# Reviewing a minibinder against a Pseudomonas S24 family peptidase

The starting design was a 75-residue minibinder with a long N-terminal loop, two helices and a C-terminal strand. It sat along an exposed strand edge of its target, an S24 family peptidase from Pseudomonas, with its loop spread over the neighbouring surface. All structures and outcomes here were computed, so each change in binding is a prediction and not a measurement.

Target sequence: MAPAVIVKADGESMEPTINDGDVLLVDLSKIEPEDQQVFVLAGSEGAIVKRLVSSTFGRWIIRSDNEDKAEFPDRNLSREDNDEHRIIGKVIWRGGDL

Starting design: GKKWVFPYFNVPGLTGEENRRFNAFLRRQERRFNRKLAGIKSPRARRRELRRLVDEILRATKKEFPQVAVLTASA

Backbone model:
């Protein structure tokens, strides 16, 4: 089992925090949610990169940093519907344009 | 223009020697990326070249550092 993952970010949902084509390093040992931190999640659509935001009653919001909320709406980290998304690991490093 | 940056960081789970080699590799790629991008003025052309260079580094990482897994994630 690899202790870390190199991930290519594909898309614009985390702009301006993470741009299309950025290279991410993901710590697979960090599988507990942390407020305002960026994670790679596994879901039915595959791996996605999103921010986790603490909400009321111990719940977590999956947030795209892109301000276009019609295209990239907030979602709930599943607990009441299904286990649609699971935390793969925490993004600890980003390589990209400055 | 813009500068591509690979910040240095100790990768959890790698040995000290593996970390030194991986960070040295990333620093070499940083210099290579910036050299290849230096003359590209068009944002669209720069983005296309960056995608190609990133694909190359991912392939090289898979070959040279098999202890580091490689994947693509939607962002």
């Amino acid at each position: 089992m690899a202790p870390a993952v190199i991930v290519k970010a594909d898309g614009e949902s985390m702009e301006p925090t993470i741009n299309d084509g950025d290279v991410l390093l993901v710590d697979l040992s960090k599988i507990e949610p942390e407020d305002q931190q960026v994670f790679v999640l596994a879901g039915s659509e595959g791996a996605i990169v999103k921010r986790l935001v603490s909400s009321t009653f111990g719940r977590w919001i999956i947030r795209s940093d892109n301000e276009d909320k019609a295209e990239f709406p907030d979602r709930n980290l599943s607990r009441e519907d299904n286990d649609e998304h699971r935390i793969i690991g925490k993004v600890i490093w980003r390589g990209g344009d400055l | 223009g813009k500068k591509w940056v690979f910040p240095y960081f100790n990768v959890p789970g790698l040995t000290g020697e593996e970390n030194r080699r991986f960070n040295a590799f990333l620093r070499r790629q940083e210099r290579r990326f910036n050299r290849k991008l230096a003359g590209i003025k068009s944002p669209r052309a720069r983005r296309r070249e960056l995608r190609r260079l990133v694909d190359e580094i991912l392939r090289a990482t898979k070959k040279e550092f098999p202890q580091v897994a490689v994947l693509t994630a939607s962002a």

The binder's C-terminal residues, A69 to A75, made backbone hydrogen bonds along the target from A4 to S13, and also with target A47 and V49. At the other end of the binder, K3 and V5 paired with the backbone of target L98 and G96. Binder F6, P7, F9 and L26 gathered around target W93, while binder V11 and F22 lay against target L25 and I6, respectively. From the second helix, binder R46, R51 and D55 formed salt bridges with target D97, D20 and K8.

Each mutant was made from, and compared with, the incumbent, meaning the best design up to that point.

## 1. P12R+L14I

P12R+L14I scored below the starting design, which remained the incumbent. Binder P12 had only grazed target P3, A4, D27 and I92, and binder L14 had just reached target P3. The mutant could not be placed reliably, so there was no evidence that arginine paired with the nearby aspartate. Losing proline may have loosened the loop, but the two mutations' effects could not be separated.

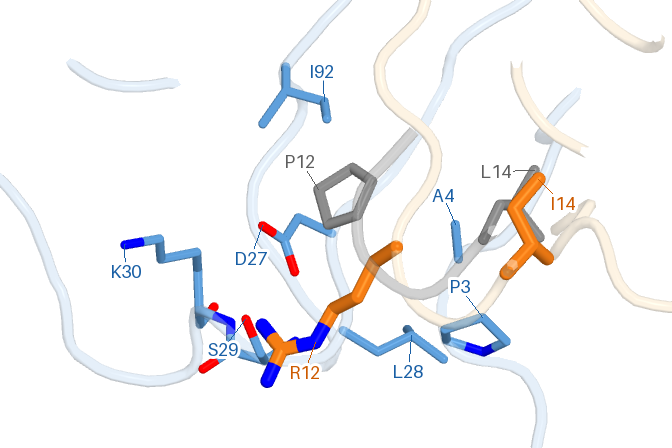
P12R+L14I laid onto the earlier pose near target P3, A4, D27 and I92, with old side chains in gray, new ones in orange and target residues in blue. Throughout, dashed lines are the polar contacts of just the one model drawn; some don't hold up in repeat predictions, and the text doesn't count them.

## 2. W4N+F6L

Predicted affinity decreased with W4N+F6L, and the pair was dropped. Binder W4 had rested on target G95 and G96, and binder F6 on target V23, W93 and G95. Glycine leaves the backbone exposed for a flat ring to lie against, so removing both rings plausibly cost packing. No dependable pose emerged to confirm this or to show which mutation mattered more.

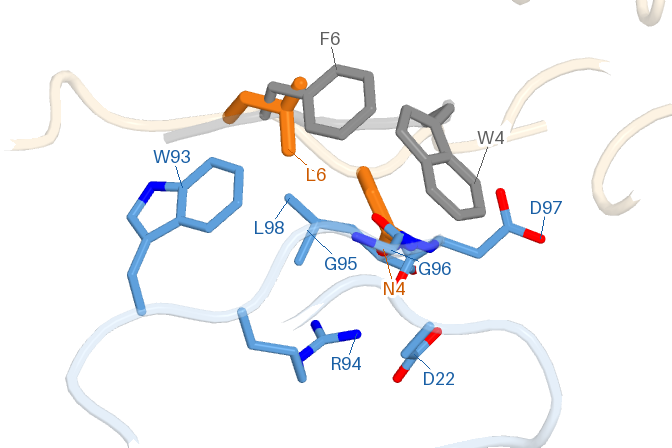
W4N+F6L laid onto the earlier pose, beside the target stretch from W93 to L98.

## 3. F9I

F9I scored far above the starting design and became the incumbent. In the binder's loop, phenylalanine had packed against target W93. Isoleucine kept that contact and also reached target L25, although binder F22 came away from target I6. A compact, branched side chain probably fitted this hydrophobic patch better than the broad ring did.

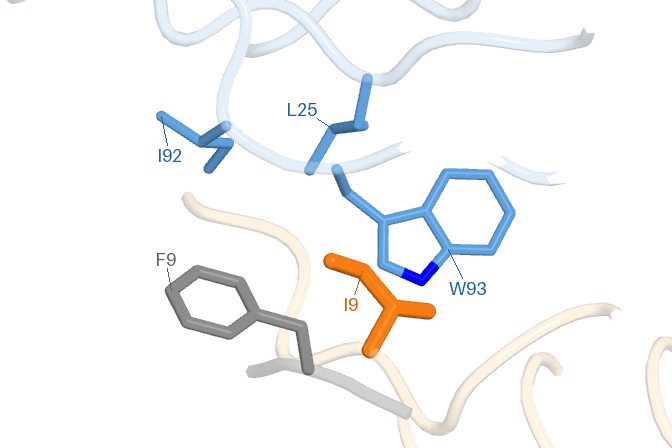
F9I with target L25, I92 and W93.

## 4. V70M+A73Q

With V70M+A73Q in the binder's strand, the modelled interface deteriorated, and neither mutation was kept. Binder A73 had made backbone hydrogen bonds to target K8 and D10 while nestling against target A47 and I48. Glutamine merely brushed target V7, and binder L71 also lost its bond to target K8. Binder V70 had lightly touched target V5 and I6, whereas methionine found no consistent partner.

Binder L58 and T61 gained contact with target I6, but binder I9 left target L25. A likely reading is that glutamine was too large for the close strand pairing, though it was never tested alone.

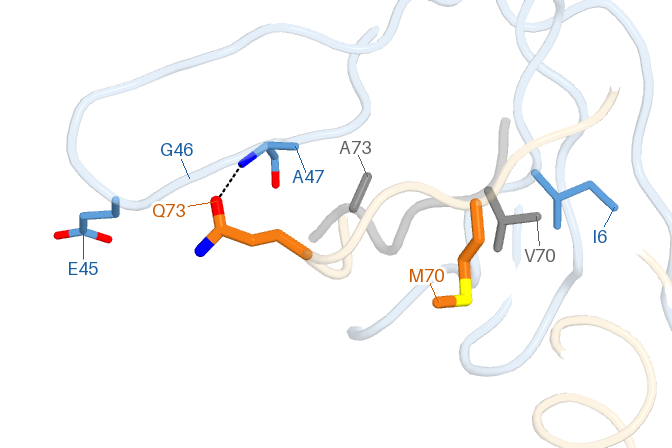
V70M+A73Q near target I6, E45, G46 and A47, with the old binder laid onto the new pose.

## 5. P12M

P12M scored far below the incumbent and was set aside. In the incumbent, binder P12 rested against target D27 and I92, but the methionine mutant had no trustworthy placement. Proline restricts the backbone and offers a compact surface, and a long, flexible side chain may have replaced neither property.

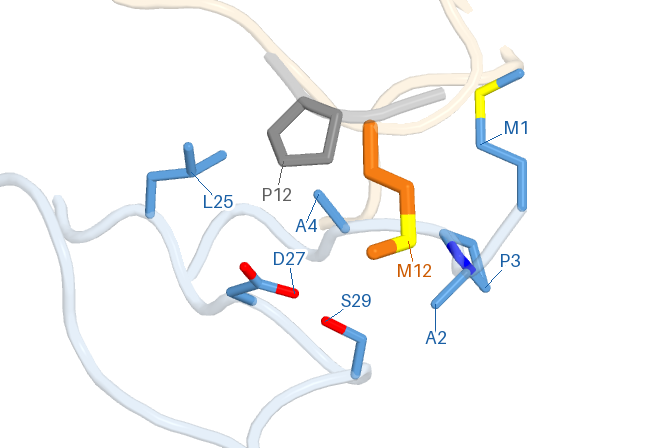
P12M laid onto the earlier pose, near target P3, A4, L25 and D27.

## 6. F6W

Predicted affinity decreased sharply with F6W, so phenylalanine stayed. Tryptophan still met target V23 and W93 but no longer lay on target G95. Binder W4 also lost target D97 and binder L26 lost target W93, while binder F22 regained target I6. The larger ring seems to have disturbed its neighbours in a site that was already well filled.

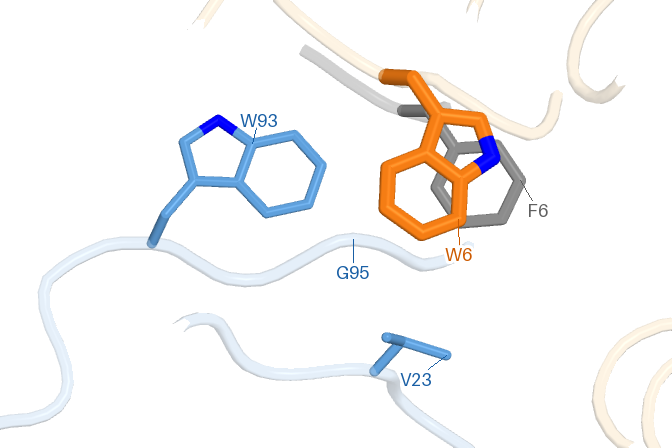
F6W with target V23, W93 and G95.

## 7. Y8P+L71G

The modelled interface improved with Y8P+L71G, and both mutations joined F9I in the incumbent. Binder Y8 had scarcely touched target W93, whereas P8 made a hydrogen bond to it through the backbone. Proline may have held the loop in a shape suited to that bond.

In the binder's strand, G71 gave up leucine's packing against target V5 and V7 but kept the backbone bonds to target I6 and K8. Binder F22 returned to target I6, and binder A75 lost its packing with target A9 and V49. Because the mutations came together, neither could take the credit alone.

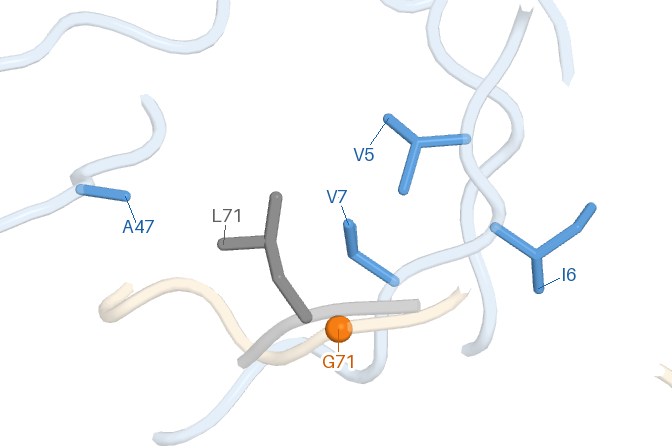
L71G with target V5, I6, V7 and A47.

## 8. G13H

G13H scored level with the incumbent and was not carried forward. Binder G13 had skimmed target M1 and A2, and histidine settled against target P3 and A4. The added packing brought no evident benefit, perhaps because it lay at the edge of the site, near the target's N-terminus.

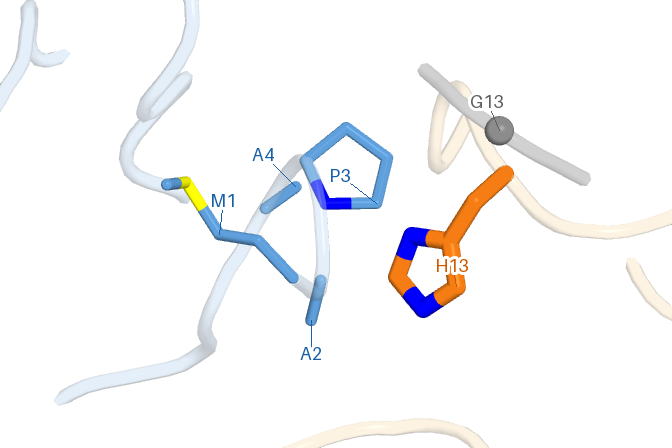
G13H with target M1, A2, P3 and A4.

## 9. F22N

F22N brought a large decrease in predicted affinity and was rejected. Binder F22, on the first helix, had leaned on target I6, and the mutant yielded no reliable pose. Small, polar asparagine is a poor partner for isoleucine. However, F9I had scored well while losing this same contact, so the ring may also have supported the binder's own fold.

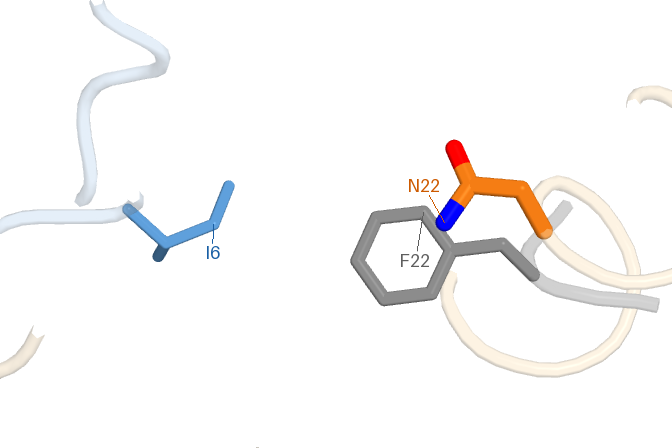
F22N laid onto the earlier pose, beside target I6.

## 10. P12M+V70M

The modelled interface deteriorated greatly with P12M+V70M, leaving the incumbent in place. Binder P12's packing against target D27 and I92 gave way to glancing contacts with target P3, A4, D27 and S29, and adjacent binder V11 lost target L25. Binder position 70 made only faint contact before and after. Since P12M alone had fared similarly in an earlier background, it was the more likely cause.

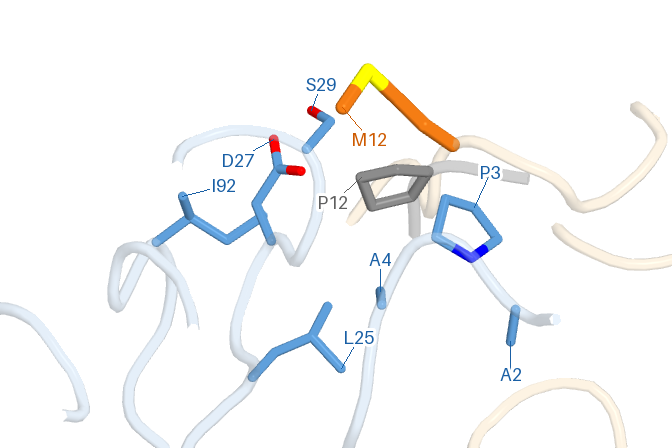
P12M with target P3, A4, L25, D27, S29 and I92.

## 11. P12L

P12L scored below the incumbent and was discarded. Leucine held no stable contact with the target, where proline had met target D27 and I92. Arginine, methionine and leucine had now all appeared here in lower-scoring mutants, which suggests that the loop depended on proline's shape and rigidity more than on hydrophobicity.

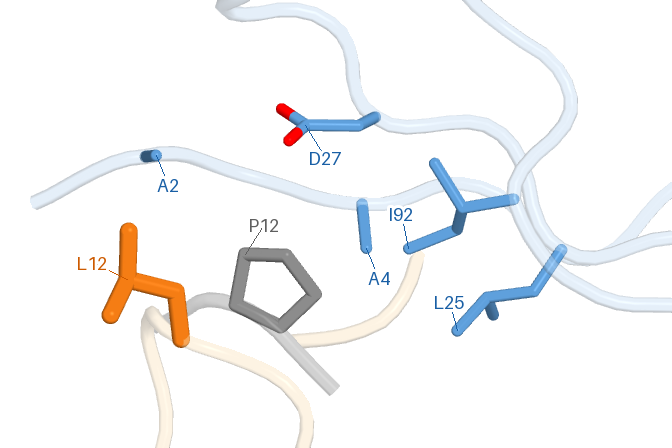
P12L with target A4, L25, D27 and I92.

## 12. I9E

With I9E, predicted affinity decreased steeply, and isoleucine was retained. Glutamate left target L25 and W93 for target I92, and the binder shifted on the target. Binder K3 and V5 lost their backbone bonds to target L98 and G96. The new position brought binder F22 to target L25, binder F33 to target G95 and binder E30 into a hydrogen bond with target W93, but these did not compensate. The cost of burying a charge in a hydrophobic patch probably drove the rearrangement.

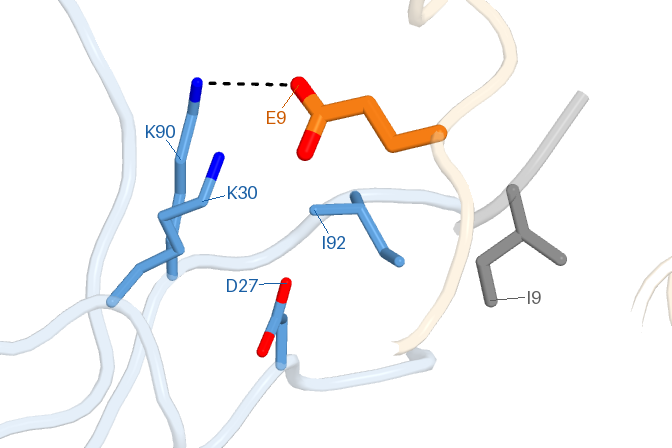
I9E near target D27, K30, K90 and I92, with the old binder laid onto the new pose.

## 13. K3L

K3L left predicted affinity essentially unchanged, and the incumbent stood. Lysine and leucine made the same backbone hydrogen bond with target L98. This loop position appeared to act through its main chain, which would explain why the charge could be removed without consequence.

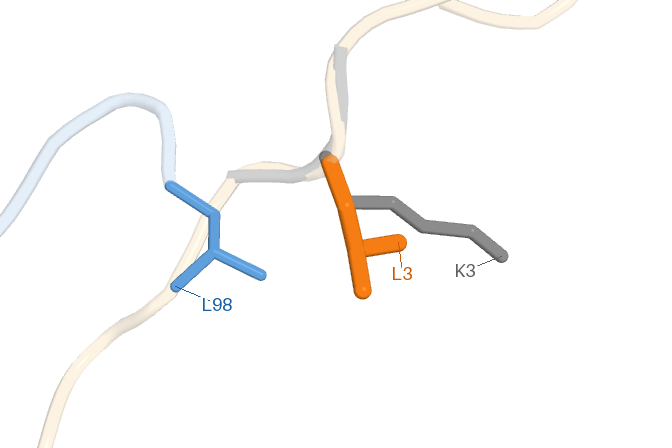
K3L beside target L98.

## 14. A69L

A69L scored about the same as the incumbent and was not adopted. At the start of the binder's strand, leucine preserved alanine's backbone bonds to target A4 and I6 and its packing against target V5, and it also reached target A2. As with G13H, extra contact near the target's N-terminus was tolerated but went unrewarded.

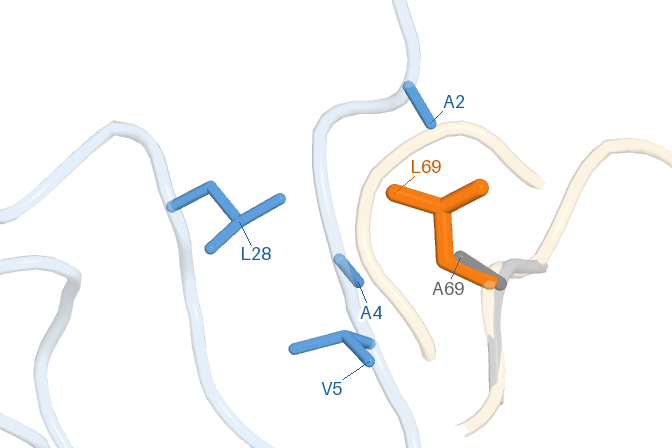
A69L with target A2, A4, V5 and L28.

## 15. G71T

The modelled interface held steady with G71T, so glycine remained. Both residues bonded to the backbone of target I6 and K8. Elsewhere, binder L58 met target K8, binder A75 met target V49, and binder Q67 gained a backbone bond to target A2. The contacts do not explain why these additions made no difference, but the result fitted a position whose main job was strand pairing.

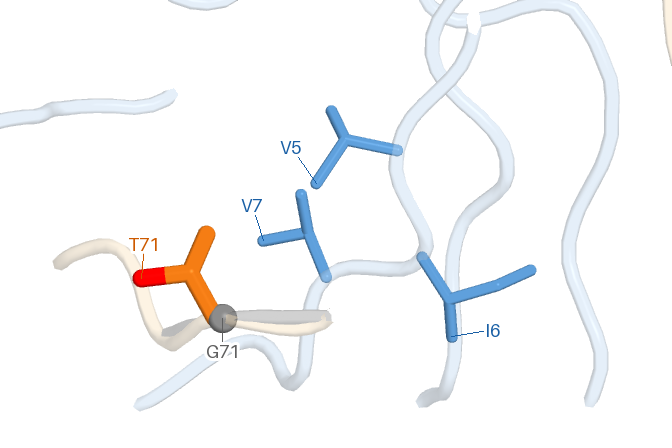
G71T with target V5, I6 and V7.

## 16. I57F

Predicted affinity increased with I57F, which became the incumbent. On the binder's second helix, isoleucine had made no lasting contact with the target. Phenylalanine reached target V23, which binder F6 and V54 also touched, and the longer ring probably filled out this hydrophobic cluster. Binder Q67 also gained a backbone bond to target A2, but that bond had appeared with G71T without benefit, making the new packing the likelier explanation.

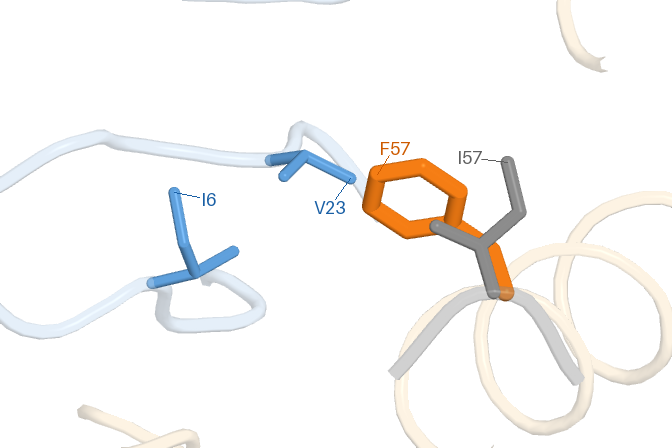
I57F with target I6 and V23.

## The final design

The best design of the series carried Y8P+F9I+I57F+L71G. It scored far above the start, and its interface was predicted with confidence.

Final sequence: GKKWVFPPINVPGLTGEENRRFNAFLRRQERRFNRKLAGIKSPRARRRELRRLVDEFLRATKKEFPQVAVGTASA

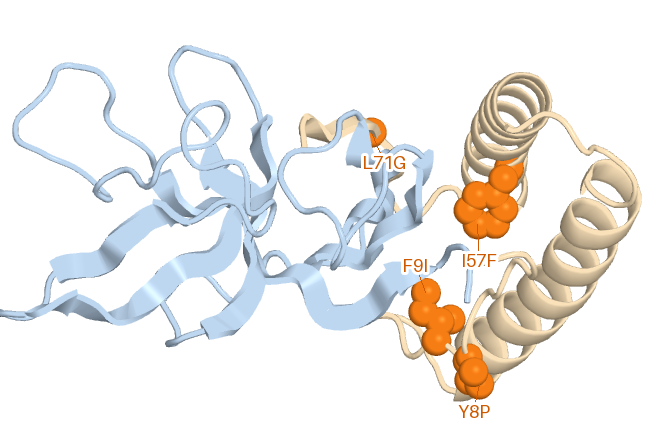
The whole final complex, with the target in pale blue, the binder in pale orange and the side chains that differ from the start as orange spheres.

## What this target wants from a binder

The predictions favored backbone pairing at both ends of the binder. Binder A69, G71, A73 and A75 followed the target from I6 to S13, binder S74 paired with target A47 and V49, and binder K3 and V5 held the target's C-terminal tail. Binder positions 3, 69 and 71 tolerated different side chains while the pairing survived. Position 73 is probably best kept small, although that evidence came from a double mutant.

Between these anchors, the models favored closely fitted hydrophobic side chains over target I6, V23, L25 and W93. In the binder, that meant isoleucine at position 9 and phenylalanine at 6, 22 and 57. Proline was preferred at 12, and proline at 8 belonged to a favorable pair. Salt bridges from binder R46 and D55 to target D97 and K8 were present in both the starting and final designs, but were never tested directly.

The predictions argued against a negative charge at binder position 9, a larger ring at 6, a small polar residue at 22, replacing P12, or removing the rings at 4 and 6 together. They gave no reward for extra packing near the target's N-terminus, and favored a closer fit on the central hydrophobic surface with the backbone pairing left intact.